# A nanobody against the charged loops of an F420-dependent oxidoreductase

Let's begin with an aspartate. It sits in a surface loop, right after an arginine and just ahead of a helix, offering its negative charge to whatever approaches. It belongs to our target, a bacterial PPOX class F420-dependent oxidoreductase of the TIGR03668 family.

Here is the target: METAEARRRVAAARVGHLATVTPEGRPHLVPCCFALVDDALVSAVDGKPKSTTALRRLANVEAHPAVTLLVDHYDDGDWSALWWVRVDGRARVVRDGPERERGLDALGAKHRQYREVRPPGALIVVEDLTWRSWP

And here is the starting nanobody: QVQLVESGGALVQPGGSLRLSCAASGFIKEIDRMRWYRQAPGKEREWVAGIGTDDGSKSYEDSVKGRFTISRDDARNTVYLQMNSLKPEDTAVYYCAATGWKNEKSVFGKNYWGQGTQVTVSS

Every structure here, and every verdict on whether binding rises, falls or holds, is computed rather than measured. Residues are numbered sequentially along each chain, without an antibody numbering scheme.

Our aspartate is the target's Asp96. The nanobody's Arg33 and Arg35, in CDR1, form salt bridges with it, and Ser59 of CDR2 adds a hydrogen bond. From the framework, Trp47 lies across that stretch and Tyr37 hydrogen-bonds to the target's Glu101. CDR3 reaches the target loops that carry Lys48 and Pro120. Each trial mutates the running best, initially this design, and is compared with it.

## CDR3 and the target's Lys48 and Pro120 loops

Trial 1 is p.Ser106Glu + p.Lys110Asp, both in CDR3. The serine only grazes the target's Lys48, and the binder's lysine has no lasting contact with the target.

The pair ranks higher and becomes the running best. The new glutamate still just grazes Lys48, and the aspartate brushes the target's Pro120. The binder's Arg35 loses its hydrogen bond to that proline's backbone, and its Ser59 eases away from the target's Asp96. A more negative CDR3 plausibly suits a site rich in lysine and arginine, but we cannot credit either mutation alone.

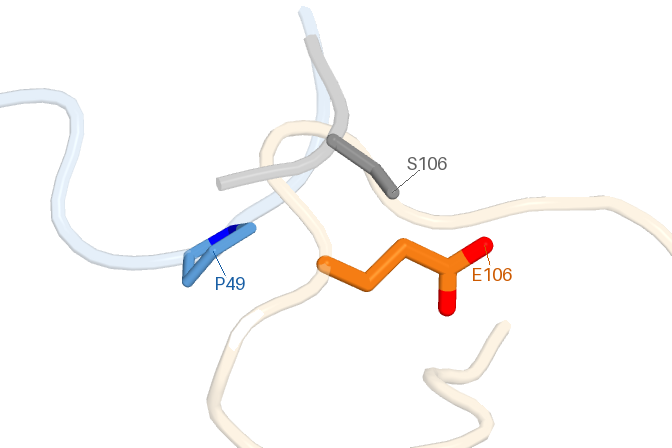
Here is p.Ser106Glu, with the old binder laid onto the new pose, the old side chain gray, the new one orange and the target's Pro49 blue. In every panel, a dashed line is a polar contact in that particular model; the text follows the consensus of the predictions, so the two can differ.

Trial 2 is p.Asn111Tyr. This CDR3 asparagine hydrogen-bonds to the backbone of the target's Arg118 and rests against Pro120.

The variant ranks about the same, so asparagine stays. Tyrosine gives up those contacts and leans on Arg118 instead, while the binder's Ser59 settles back against the target's Asp96. Perhaps the new packing roughly pays for what is lost.

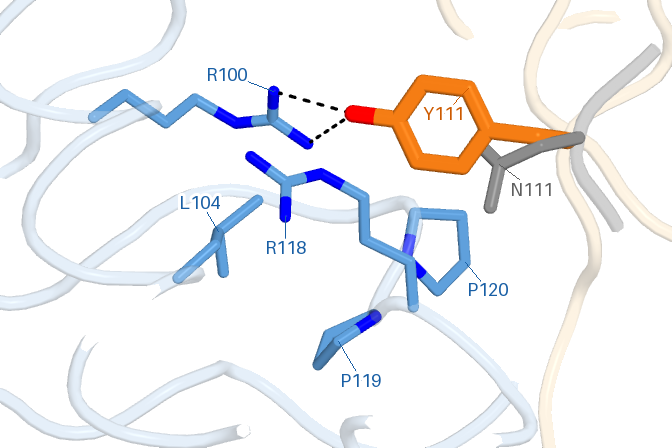
We see p.Asn111Tyr among the target's Arg100, Leu104, Arg118, Pro119 and Pro120.

In trial 3, p.Val107Ala trims a CDR3 valine that makes only glancing contact with the target's Gly47 and Lys48.

This design ranks far higher, and we carry it forward. Alanine itself hardly reaches Lys48. The binder's Ser59 regains its packing against the target's Asp96, and Arg33 comes off the target's Arg95. Those small shifts don't explain so large a gain; one possibility is that the loop settles more easily without a branched side chain.

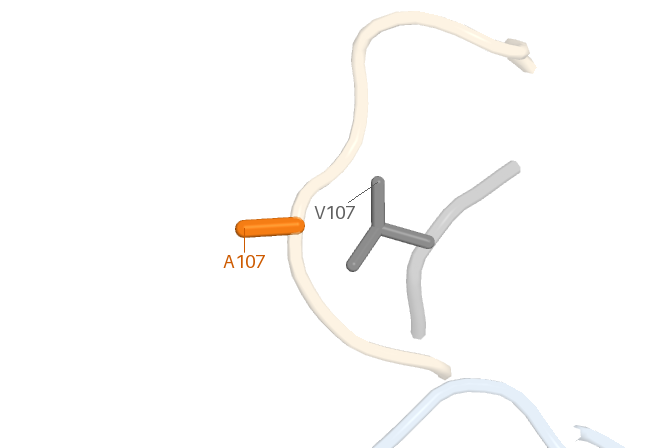
This is p.Val107Ala, with the old binder superimposed on the new pose.

Trial 4, p.Glu106Asp, keeps the charge and shortens the side chain by one carbon. In the running best, this glutamate's backbone hydrogen-bonds to the target's Lys48.

The result ranks far lower. Aspartate only skims Lys48, without that bond. The binder's Ser59 and Phe108 lose their packing against the target's Asp96 and Asp46, respectively, although its Thr99 gains a bond to the target's Pro120 backbone and its Trp101 meets the target's Pro49. Charge alone is evidently not enough. A carboxylate held closer to the main chain may favor a different loop shape.

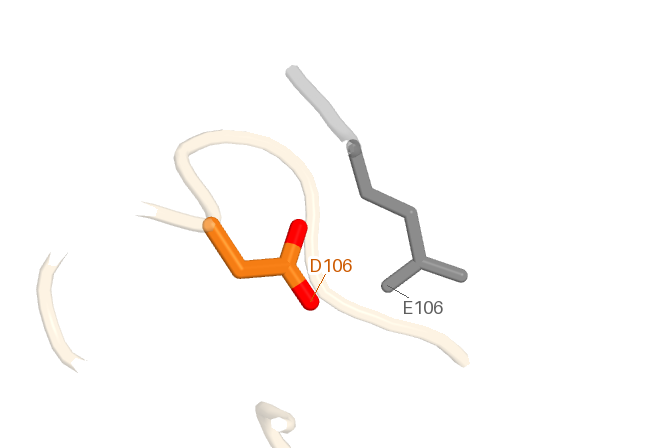
The old binder is laid onto the new pose to show p.Glu106Asp.

For trial 5 we have p.Asn111Met, a flexible, nonpolar side chain replacing the amide that bonds to the target's Arg118 backbone.

It ranks much lower. Methionine loses the bond and makes only faint contact with the target's Val117 and Arg118, while the binder's Trp101 picks up the target's Pro49. Unlike tyrosine, methionine seems to offer little packing in exchange.

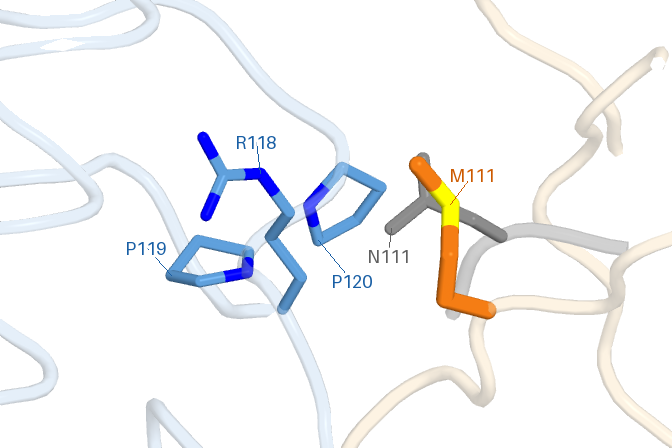
The target's Arg118, Pro119 and Pro120 appear beside p.Asn111Met.

## The base of CDR3

Trial 6 is p.Gly100Ile. The binder's Gly100 lies early in CDR3, just within reach of the target's Pro49.

With isoleucine, the design ranks far lower, and the nanobody cannot be placed reliably on the target. We therefore have no new contacts to read. Glycine fits tight spaces and allows unusual backbone angles, and either property could matter here.

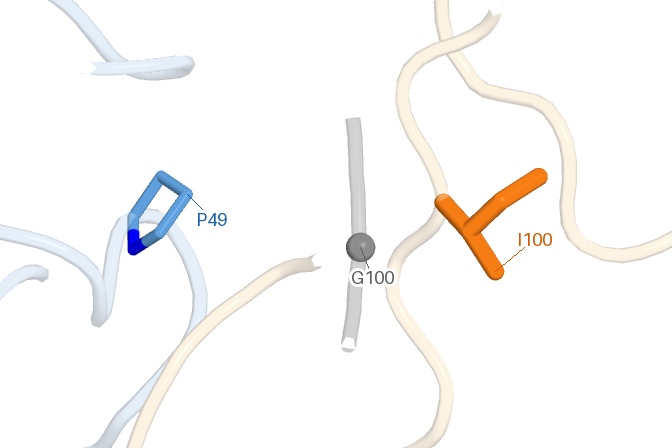
Here p.Gly100Ile is drawn with the target's Pro49.

Trial 7, p.Gly100Arg, replaces the same glycine beside the target's Pro49 with something long, flexible and positive.

Arginine also ranks far lower, again without a trustworthy pose. Since it shares little chemistry with isoleucine, the likelier problem is having a sizeable side chain here at all.

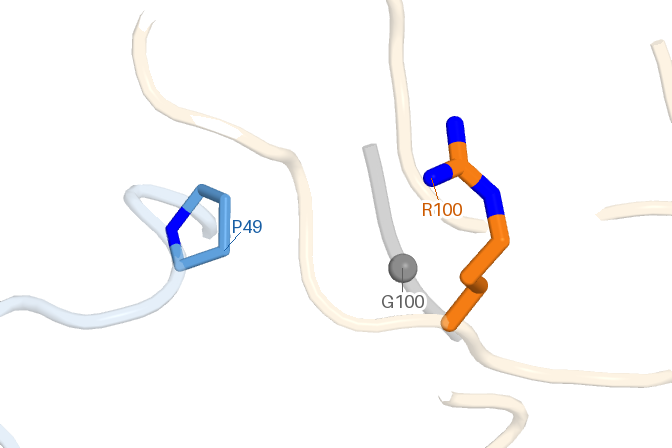
This view shows p.Gly100Arg and the target's Pro49.

Trial 8 brings p.Asn111Trp. The asparagine bonded to the target's Arg118 backbone gives way to a large ring system that can also donate a hydrogen bond.

The design ranks far lower. Yet tryptophan keeps that bond and lies against the target's Arg118 and Pro120, and the binder's Trp101 gains contact with the target's Gly47, Pro49 and Pro120. What goes is the bond from the binder's Glu106 backbone to the target's Lys48. The indole may disturb the rest of CDR3. We can't simply blame size, because tyrosine is tolerated, albeit in an earlier running best.

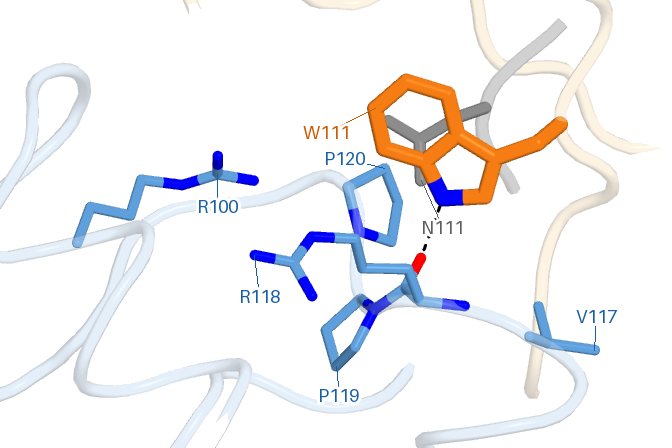
Around p.Asn111Trp are the target's Arg100, Val117, Arg118, Pro119 and Pro120.

## The face over the target's Asp96, and CDR3 alongside

Trial 9 combines p.Arg35Leu + p.Phe108Gln. The CDR1 arginine pairs with the target's Asp96 and bonds to its Arg95 backbone, but also sits near the like charge of the target's Arg100. The CDR3 phenylalanine rests on the target's Asp46.

Together they rank far lower, and no dependable complex emerges. Leucine cannot make arginine's polar contacts, which is a plausible cause, though this trial cannot separate the mutations.

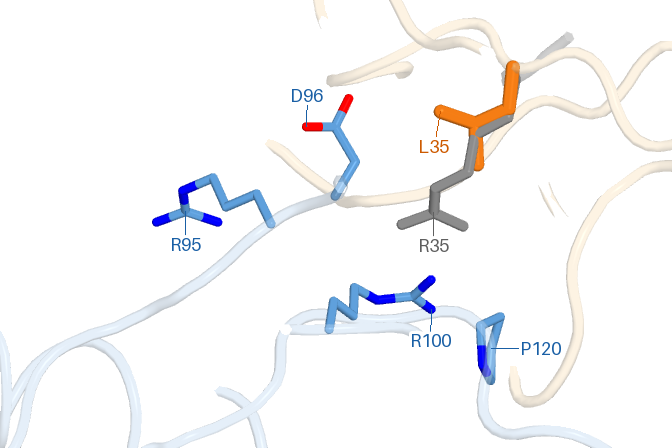
We see p.Arg35Leu with the target's Arg95, Asp96, Arg100 and Pro120.

Trial 10 is p.Gly100Gln, putting a neutral, polar side chain where the CDR3 glycine lightly meets the target's Pro49.

Glutamine ranks far lower and leaves the pose uncertain. Nonpolar, charged and polar replacements now agree, strengthening the inference that this position needs glycine's size or flexibility.

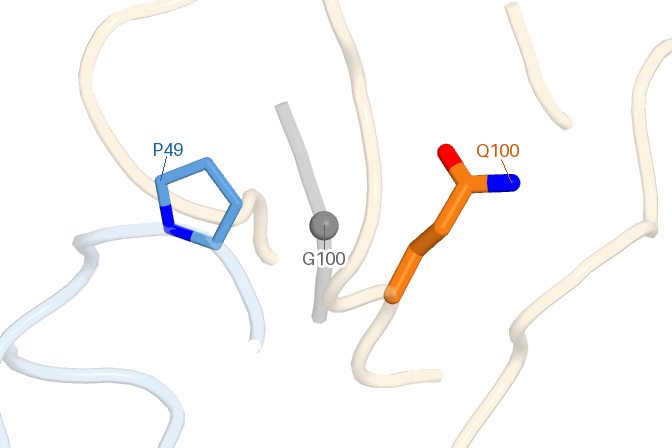
The target's Pro49 is shown next to p.Gly100Gln.

Trial 11 takes p.Arg35Met alone. It keeps much of the length but removes the charged group that engages the target's Asp96 and Arg95 backbone and sits near its Arg100.

This ranks far lower, with no convincing placement on the target. Now the loss belongs to binder position 35 itself. Arginine's salt bridge and hydrogen bond appear to be worth more than any relief from nearby positive charge.

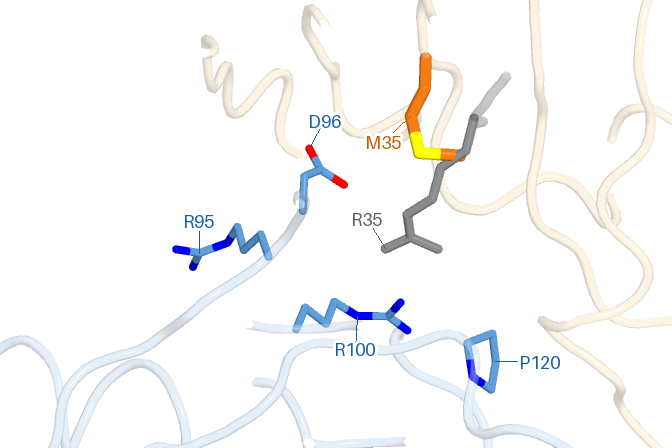
Here p.Arg35Met appears with the target's Arg95, Asp96, Arg100 and Pro120.

Trial 12 is p.Gly100Trp + p.Glu104Trp, both in CDR3. The glycine brushes the target's Pro49, and the glutamate's backbone bonds to the target's Lys48.

The variant ranks far lower, and the pose moves. The binder's Trp100 finds no stable partner, and its Trp104 merely skims the target's Val117. In the framework, Tyr37 lets go of the target's Glu101, and Trp47 of its Pro98. The binder's Arg33 and Asp55 now engage the target's Arg95, and its Trp101 the target's Pro49. Losing glycine could be enough to explain the drop, but either mutation may contribute.

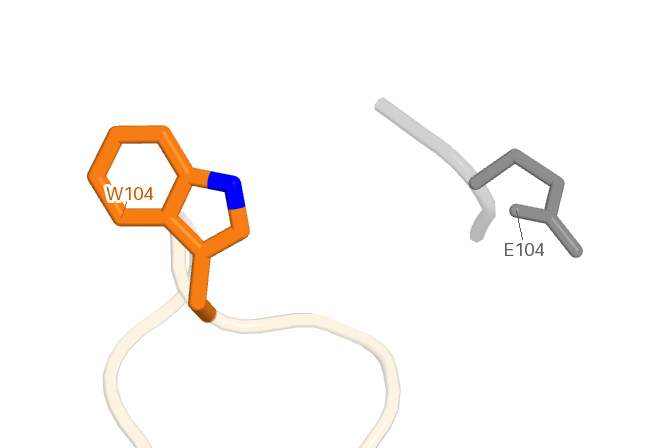
This is p.Glu104Trp, with the old binder overlaid on the new pose.

Trial 13, p.Gly50Ile, takes us to CDR2, where the glycine has only marginal contact with the target's Asp96.

The mutation ranks far lower and yields no reliable pose. My inference is crowding: isoleucine may fill the space that Asp96 needs to reach its partners on the nanobody.

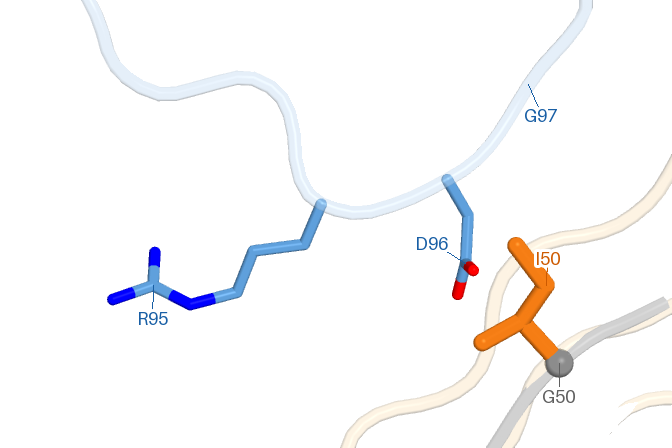
The p.Gly50Ile variant is laid onto the earlier design's pose, beside the target's Arg95, Asp96 and Gly97.

## Around the target's Lys48

Trial 14 is p.Trp101Ser. A large CDR3 aromatic, lying against the target's Lys48, becomes small and polar.

Serine ranks higher and joins the running best. It still packs against that lysine, and now Glu30 of CDR1 does too, forming a salt bridge. The binder's Arg33 returns to the target's Arg95, while its Trp47 and Phe108 lose contact with the target's Glu101 and Asp46, respectively. Removing the indole probably makes room for a charged partner to reach the lysine.

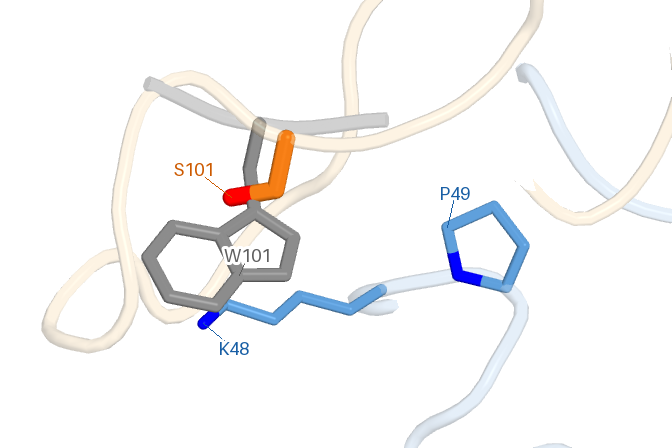
We see p.Trp101Ser beside the target's Lys48 and Pro49.

Trial 15 is p.Glu104Ser, at the CDR3 glutamate that bonds to the target's Lys48 through its own backbone.

This one ranks far lower. Serine preserves the backbone bond, and the binder's Trp47 regains the target's Glu101, but the binder's Glu30 loses both its packing and its salt bridge with Lys48. The glutamate at 104 may help shape an acidic pocket for the lysine, though its direct contact doesn't show how.

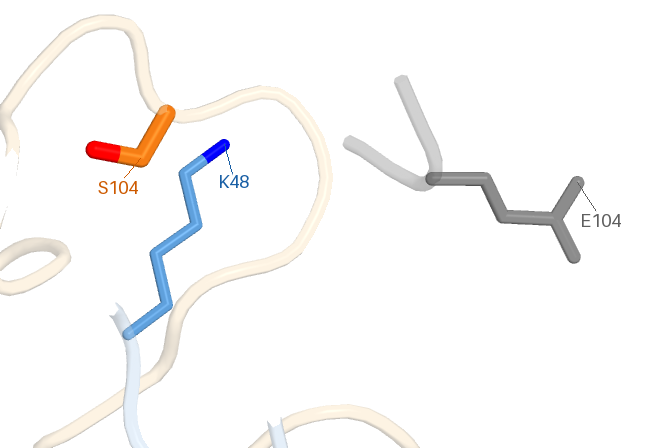
The old binder is laid onto the new pose to show p.Glu104Ser with the target's Lys48.

## The whole interface

The best design overall comes from trial 14 and carries p.Trp101Ser + p.Ser106Glu + p.Val107Ala + p.Lys110Asp. It ranks far higher than the start, and its interface is predicted with confidence.

Here is its sequence: QVQLVESGGALVQPGGSLRLSCAASGFIKEIDRMRWYRQAPGKEREWVAGIGTDDGSKSYEDSVKGRFTISRDDARNTVYLQMNSLKPEDTAVYYCAATGSKNEKEAFGDNYWGQGTQVTVSS

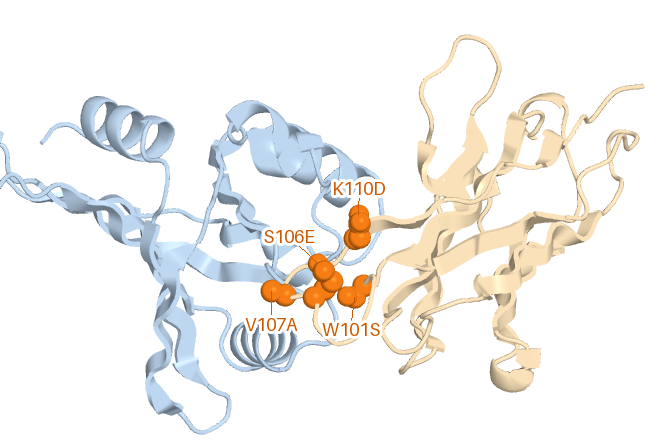
The final complex shows the target in pale blue and the binder in pale orange, with side chains that differ from the start as orange spheres.

So what does this target want? Opposite its Asp96, the predictions favor positive charge, supplied by the binder's Arg33 and Arg35, with a hydroxyl at Ser59 and open space at Gly50. The framework aromatics Tyr37 and Trp47 cover that loop and the adjoining helix. Of these positions, only 35 and 50 are tested by mutation.

Around the target's Lys48, they favor acidic and small residues. The binder's Glu30 supplies the salt bridge, while the backbones of Asn103, Glu104, Glu106 and Ala107 supply hydrogen bonds. Nearby, the binder's Asp54 pairs with the target's Lys50, and its Gly109 bonds to the target's Gly47, backbone to backbone. Serine is preferred at binder position 101, alanine at 107, and glutamate at 104 and 106. On the target's Pro120 loop, the binder's Thr99 provides packing and Asn111 a hydrogen bond.

The predictions argue against replacing the binder's glycines at 50 and 100, making position 35 nonpolar, or putting methionine or tryptophan at 111. They also argue against shortening the glutamates at 104 and 106: a side chain can matter even when its residue meets the target through the backbone.